# Editing a minibinder against a bacterial kinase-like domain

A phenylalanine on a loop marks this site, which spans glycine-rich turns and leucine-rich helices. The target is a bacterial transcription regulator containing a diacylglycerol kinase catalytic domain. All structures and outcomes here are computed, not measured.

Target sequence: MRQSQDQNLRAPGPFFIVMNAGSGDKDADQREGAVRAVLTAGGRSFRLWRVTDIRRLPEVAREAVRLARQQQGTVVAAGGDGTINAVVQEVLPSGCPFGVLPQGTFNYFSRAHGIPVDTKEASALLLNGVLRPVQVGLVNQRPFLVNASLGLYPKLLERREVHKQRFGRHRLVALLSGFATLLAPPPQLVLALDDGGGSDVMHICTLVVDNNPLQLRQVGLPEERALQHGELAAIAVKARGAGQLISALALAALGKLGEAEGVEAFAFKRLTVNPLRPSRRIKVATDGEAKWMEPPLVFQAAPESLLLLVPPFAPMGDGGA

Starting binder: HESESEKKKRRKFLLLIAGALLILAMFFADDDDDGDDDEDREIFEMFMKEFRKVVKEIKEIDN

Predicted structure:
């Protein structure tokens, strides 16, 4: 007989699964079949929505949360980090237990929490995992699980989308467009940053606010420990030229970001970021999805924790990526 | 026999190449599987393959 004082709570009730599936994706059928087979063999009730239009994802997530609250069940997101983020926007305020079936390219959130990417193994984790509270970052009222960024990455996403609209998907033209991005001057932002000790003005090409201990460890920054104490990590890149920025990215990938010139990292509980140019909106990437947001941008850990299904002795990511 | 100055210059060059390959890979990266991006994934993997080769060479210099 299990004792409640062991604090290894299993997923309650039925599973309500929100699955992102691109149109014409034959792998979606195979993944859905594997999920259904595992949960059926495990004797668990479930309902699965296949979302083919991403614009409906919030609506479907709200329905899943409503049913999970009504039936004391568990909400599950099946997709990459962006899909997980979208579902968490509905789950976090509800307090529902949450599970993940990873389907993306990077899966930083899942990897940080030891969630296997194999669909059968991830589905088995829904049956056999334990609930743990997990810190969520906020930018204003928008949750992010991995990171939020200004400058380089949102700009890169914007340039890629403009290219696709103008030139289509021709392989040679796409490669030339990517190469032209390397030659463009890096974005420059003039930001007032205030972490409670007064406002400090910085000229930066990118600001990354990170909530993922695996990502911080992989780039070689010790601020990982601050994430355990309700803090987030800021990484300000003050590179002046494309070469310095390109080298900083390479050093980050080698786990040696501390060697990069023009990089400053610090932990904070609350960071207010305000661009000095009178501006309307600034593009912010949260967990890989860019959106326009209105300054000031306030970054902090959410007061709510996400109740996440993880392996019973989930390791911190070890840099196996 | 390569001098320490030549090692540092070669390392800097390799860092630029690695960073460029990473940016090119990011241009083709897709966060979710949502449609007909198989060509983008192939290009992404091509750049990541070359990136890993360059990273290996940098690590040999650092050891």
């Amino acid at each position: 007989m299990r004792q409640s004082q062991d604090q290894n709570l299993r997923a309650p009730g039925p599973f309500f699964i929100v699955m992102n599936a691109g149109s014409g994706d034959k792998d979606a059928d195979q993944r859905e079949g594997a999920v259904r087979a595992v949960l059926t063999a495990g004797g668990r009730s479930f309902r699965l929505w296949r979302v083919t239009d991403i614009r409906r994802l919030p609506e479907v997530a709200r329905e899943a949360v409503r049913l999970a609250r009504q039936q004391q069940g568990t909400v599950v997101a099946a997709g990459g980090d962006g899909t997980i983020n979208a579902v968490v926007q509905e789950v976090l305020p509800s307090g529902c237990p949450f599970g993940v079936l990873p389907q993306g390219t990077f899966n930083y959130f899942s990897r940080a929490h030891g969630i296997p990417v194999d669909t059968k193994e991830a589905s088995a984790l829904l049956l056999n995992g334990v609930l743990r509270p997990v810190q969520v970052g906020l930018v204003n009222q928008r949750p992010f699980l991995v990171n939020a960024s200004l400058g380089l990455y949102p700009k890169l996403l914007e340039r890629r989308e403009v290219h696709k609209q103008r030139f289509g998907r021709h392989r040679l033209v796409a490669l030339l467009s990517g190469f032209a991005t390397l030659l463009a001057p890096p974005p420059q932002l003039v930001l007032a940053l205030d972490d409670g000790g007064g406002s400090d003005v910085m000229h930066i090409c990118t600001l990354v606010v990170d909530n993922n201990p695996l990502q911080l460890r992989q780039v070689g920054l010790p601020e990982e420990r601050a994430l355990q104490h309700g803090e987030l990590a800021a990484i300000a890149v003050k590179a002046r030229g494309a070469g310095q920025l390109i080298s900083a990215l390479a050093l980050a990938a080698l786990g040696k970001l501390g060697e990069a010139e023009g990089v400053e990292a610090f932990a904070f509980k609350r960071l207010t970021v305000n661009p000095l140019r009178p501006s309307r909106r600034i593009k912010v990437a949260t967990d890989g999805e860019a959106k326009w947001m209105e300054p000031p941008l306030v970054f902090q850990a959410a007061p709510e924790s996400l109740l996440l299904l993880v392996p019973p002795f989930a390791p911190m990511g070890d840099g196996g990526a | 026999h390569e001098s320490e100055s030549e090692k540092k210059k070669r390392r800097k060059f390799l860092l630029l190449i690695a960073g460029a390959l990473l940016i090119l890979a990011m241009f083709f990266a897709d966060d979710d599987d949502d449609g007909d991006d198989d060509e983008d994934r192939e290009i992404f993997e091509m750049f990541m393959k070359e990136f890993r080769k360059v990273v290996k060479e940098i690590k040999e210099i650092d050891n």

The 63-residue binder has two helices joined by an acidic loop. Each trial is compared with the reference, the best design so far.

## Trial 1: D33G/D34T/D36S

Introducing D33G/D34T/D36S is predicted to raise binding. In the binder's loop, Thr34 packs against target Asn20 and Gly22, where aspartate only grazed Gly22. Gly33 makes light contact, and Ser36 gives up a backbone hydrogen bond to target Arg169. Binder Met26 and Asp32 gain backbone hydrogen bonds to target Arg160 and Gln103, respectively.

Less crowded negative charge may help the loop settle, though no single edit can take the credit. All three carry forward.

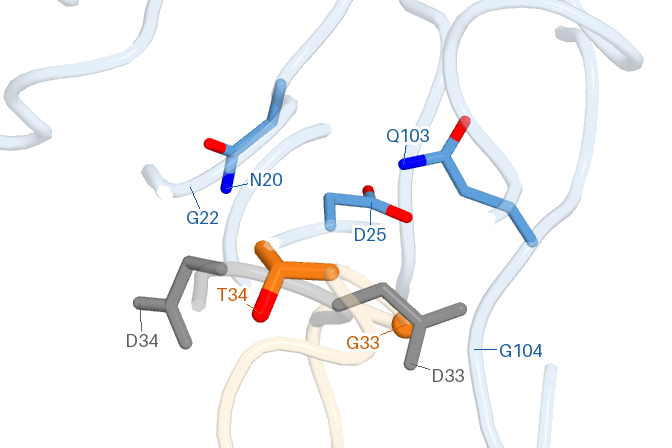
D33G and D34T near target Asn20, Gly22, Asp25, Gln103 and Gly104, with old side chains gray, new ones orange and target residues blue. The close-ups each come from a single predicted structure, whose polar contacts are dashed; the description keeps to bonds found in a majority of the models.

## Trial 2: G19L/R41S

Against the reference, G19L/R41S is predicted to make a far poorer binder, with no reliable pose. Gly19, in the first helix, lay close to target Ile246, Leu249 and Ala250, while Arg41, in the second, brushed target Asp27. Leucine may not fit where glycine did, but the effects cannot be separated. Both edits are dropped.

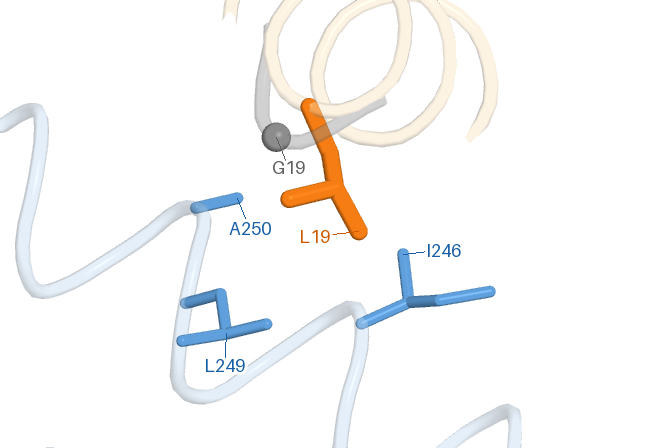
G19L beside target Ile246, Leu249 and Ala250.

## Trial 3: D37L

With D37L in place, the binder roughly matches the reference in predicted binding. Loop residue Asp37 formed a salt bridge with target Arg169; leucine loses it but still packs against the arginine. The charge pair seems to add little, perhaps because water competes for it. Asp37 stays.

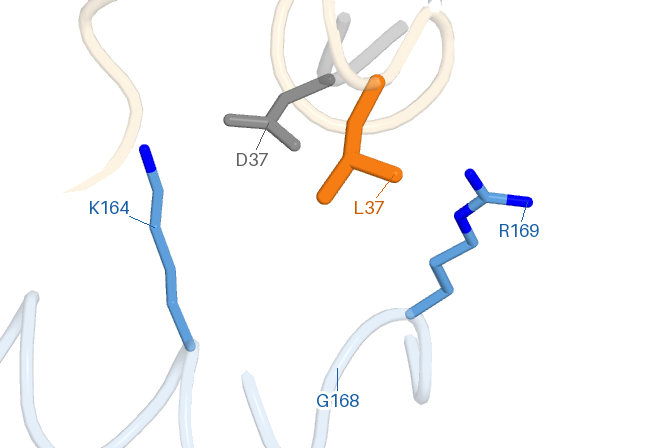
D37L with target Lys164, Gly168 and Arg169.

## Trial 4: M26W

Variant M26W is computed to be strongly affinity-enhancing. Late in the first helix, Met26 packed against target Tyr153 and Leu156. Tryptophan keeps these contacts and the backbone hydrogen bond to Arg160, and also packs against Leu157 and Arg160. Nearby, binder Ala20 and Ile23 gain contact with target Phe179.

The broad indole ring probably fills this largely hydrophobic patch better than a slender methionine. Trp26 joins the reference.

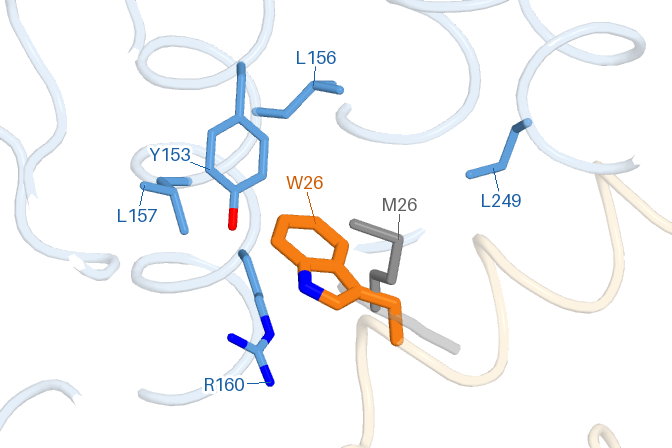
M26W among target Tyr153, Leu156, Leu157, Arg160 and Leu249.

## Trial 5: D32E

The model estimates that D32E boosts binding. Loop residue Asp32 already hydrogen-bonded to target Thr83 and the backbone of Gly80 and Thr83. Glutamate retains these bonds, adds others to Asn20 and the Gly82 backbone, and packs against the turn.

Glycine-rich turns often cradle anions with their backbone NH groups, and the extra methylene plausibly seats the carboxylate deeper. Glu32 is kept.

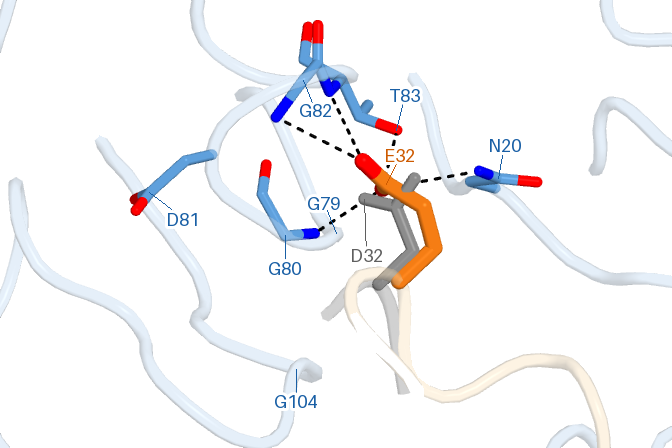
D32E beside target Asn20, Gly79 through Thr83, and Gly104.

## Trial 6: F27G

Predicted binding after F27G is about the same. Phe27, in the first helix, packed against target Arg160, His163, Leu175 and Leu182. Glycine retains none of this packing, making only a backbone hydrogen bond to His163, while binder Trp26 gains contact with target Phe179. That adjustment may compensate; a well-contacted side chain need not be essential. Phe27 stays.

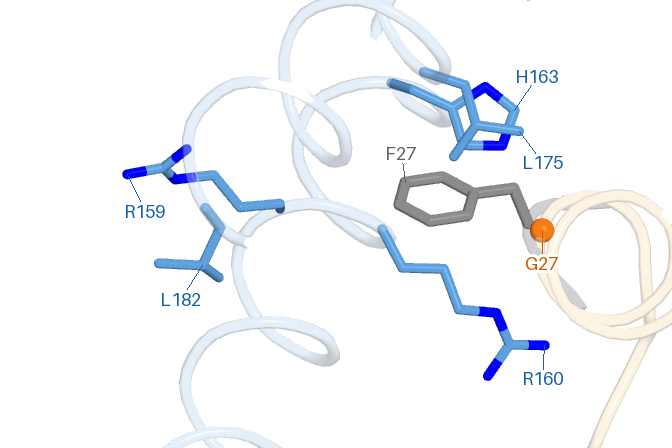
F27G with target Arg159, Arg160, His163, Leu175 and Leu182.

## Trial 7: I43E

Introducing I43E is expected to lower binding sharply, and no dependable pose emerges. Ile43, in the second helix, only grazed target Leu172, so its contacts do not explain the loss. The new charge might disturb the binder's own fold. The edit is discarded.

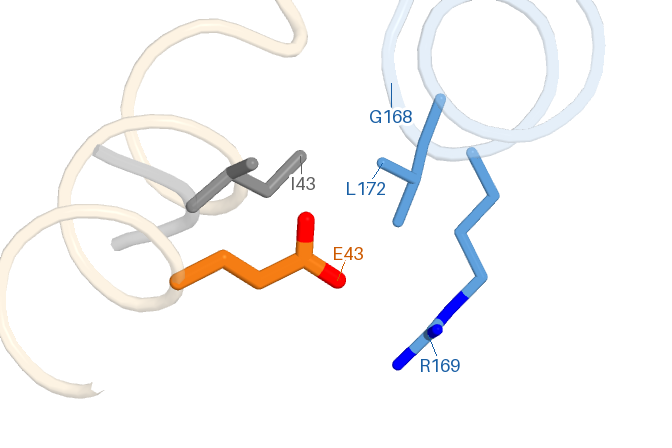
I43E laid onto the earlier design's pose, near target Gly168, Arg169 and Leu172.

## Trial 8: F27L

Against the reference, F27L is predicted to leave binding essentially unchanged. Leucine keeps the ring's contact with target Leu175 and adds Phe179, but loses Arg160, His163 and Leu182. As with glycine, binder Trp26 picks up target Phe179. Position 27 appears tolerant of smaller residues, and the reference stands.

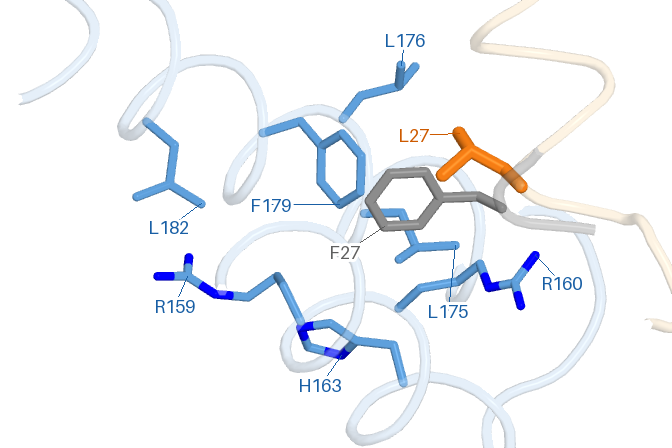
F27L with target Arg159, Arg160, His163, Leu175, Leu176, Phe179 and Leu182.

## Trial 9: L24Y/G33D

With L24Y/G33D in place, the binder falls far below the reference in predicted binding, without a convincing pose. Leu24, in the first helix, nestled against target Leu175, Leu176 and Phe179, where a larger, hydroxyl-bearing ring may fit badly. Gly33 made a backbone hydrogen bond to target Arg31, and aspartate returns charge and stiffness to that loop. Either edit could be responsible, and neither is kept.

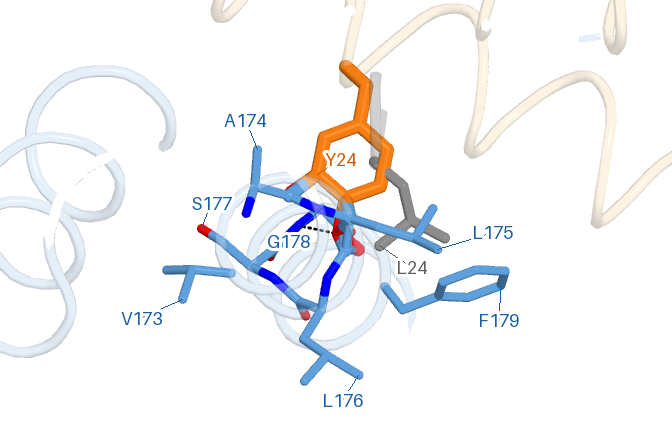
L24Y beside target Val173 through Phe179.

## Trial 10: I23L/V55A

Variant I23L/V55A is computed to be affinity-enhancing. In the first helix, Leu23 keeps isoleucine's contact with target Phe179 and trades Leu249 for Leu183. In the second, Ala55 only brushes target Leu254, against which valine packed.

Both edits replace a beta-branched residue with one that favors helices, which may contribute, but their shares are unknown. Both enter the reference.

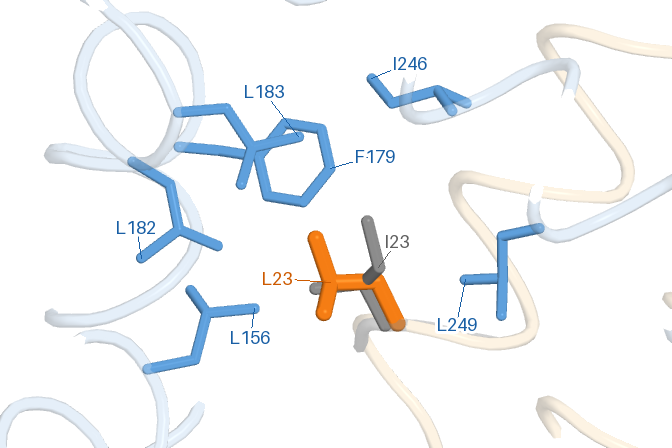
I23L among target Leu156, Phe179, Leu182, Leu183, Ile246 and Leu249.

## Trial 11: E32R/I43Q

The model estimates that E32R/I43Q greatly diminishes binding. Arg32 forms a salt bridge with target Glu289 and keeps backbone bonds to the turn, but the carboxylate's hydrogen bonds vanish. The pose shifts, and binder Arg11 loses its salt bridge to target Glu259.

A cation probably suits this turn poorly. However, position 43, without steady target contact before or after, has already proved sensitive and may share the blame. Both edits are dropped.

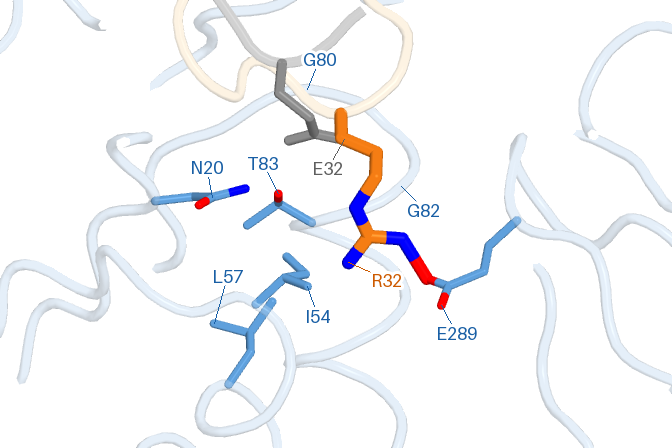
E32R with target Asn20, Ile54, Leu57, Gly80, Gly82, Thr83 and Glu289.

## Trial 12: W26M

Predicted binding after W26M is weaker. Tryptophan by now packs against target Phe106, Tyr153, Leu156, Leu157 and Arg160; methionine holds only Tyr153 and Leu156. Binder Ala20 and Leu23 also lose target Phe179. This reversal supports the idea that the patch prefers a broad ring, and Trp26 stays.

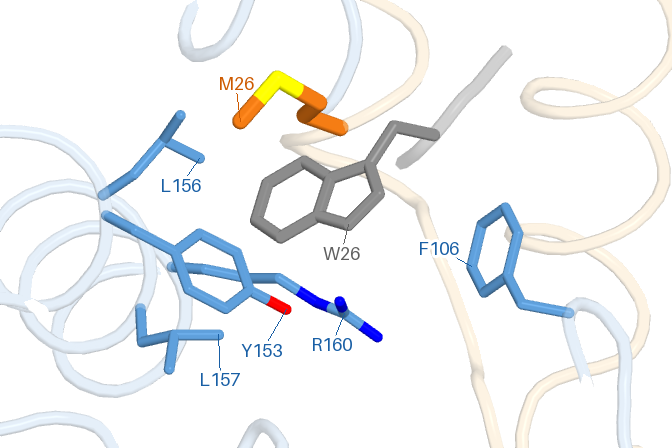
W26M among target Phe106, Tyr153, Leu156, Leu157 and Arg160.

## Trial 13: L15M/F44L/I58Q

Introducing L15M/F44L/I58Q is predicted to lower binding severely, leaving no trustworthy pose. Binder Leu15, in the first helix, packed against target Ala250 and Leu251. In the second, Phe44 met target Thr105 and Phe106, and Ile58 met Leu254. Making these supports respectively more flexible, smaller and polar may loosen both helices, though no edit is isolated. None is kept.

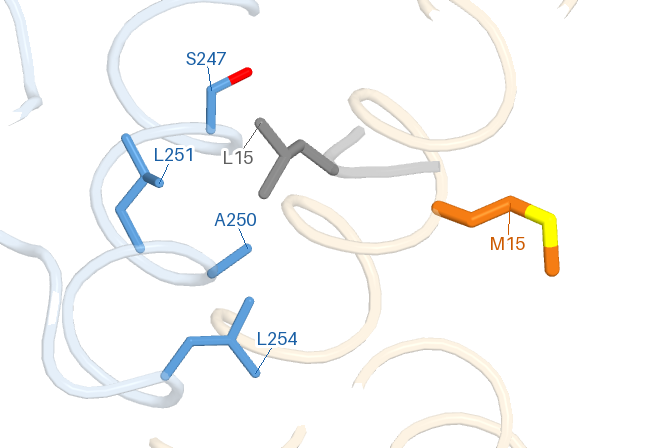
L15M laid onto the earlier design's pose, near target Ser247, Ala250, Leu251 and Leu254.

## Trial 14: R11E/E32S

Against the reference, R11E/E32S is predicted to make a poorer binder. Arg11, in the first helix, paired with target Glu259 despite the nearby positive Lys256; glutamate finds no steady partner. Ser32 bonds to target Asn20, Gly80 and Thr83 only through its backbone, apparently too short to replace the carboxylate. Either loss could matter, and the reference stands.

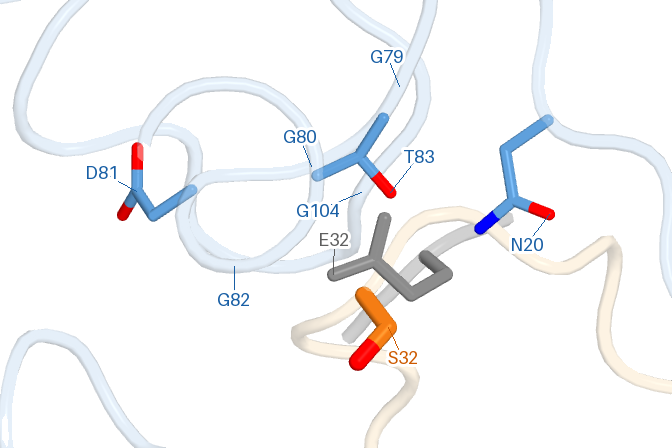
E32S beside target Asn20, Gly79 through Thr83, and Gly104.

## What this target wants

The best design comes from trial 10 and carries I23L/M26W/D32E/D33G/D34T/D36S/V55A. Its predicted binding is far better than the starting binder's, with a confidently modelled interface.

Final binder: HESESEKKKRRKFLLLIAGALLLLAWFFADDEGTGSDDEDREIFEMFMKEFRKVAKEIKEIDN

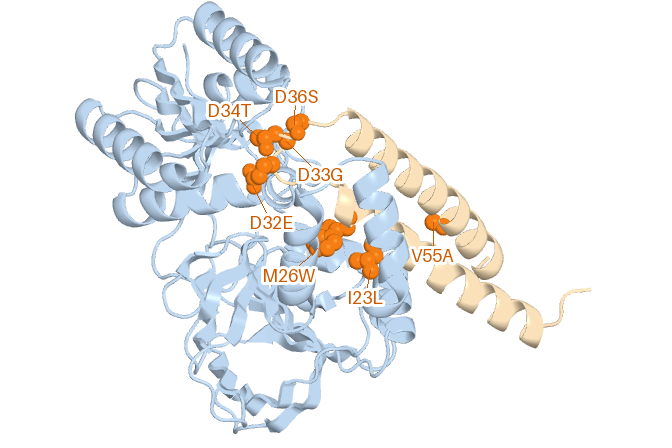
The final complex, with the target pale blue, the binder pale orange and side chains that differ from the start as orange spheres.

The predictions most clearly favor a broad aromatic at binder position 26, against target Tyr153, Leu156 and Leu157, and glutamate at 32, reaching into the target's Gly80–Thr83 turn. Evidence from combined edits also favors a less acidic loop at binder positions 33, 34 and 36, and Leu23 together with Ala55.

Binder Leu15, Leu24, Phe44 and Ile58 supply hydrophobic packing that seems worth preserving, while positions 27 and 37 tolerate the substitutions tried. The predictions argue against glutamate at 43 and, less certainly because other edits came along, against bulk at 19 or 24, arginine or serine at 32, and charge reversal at 11.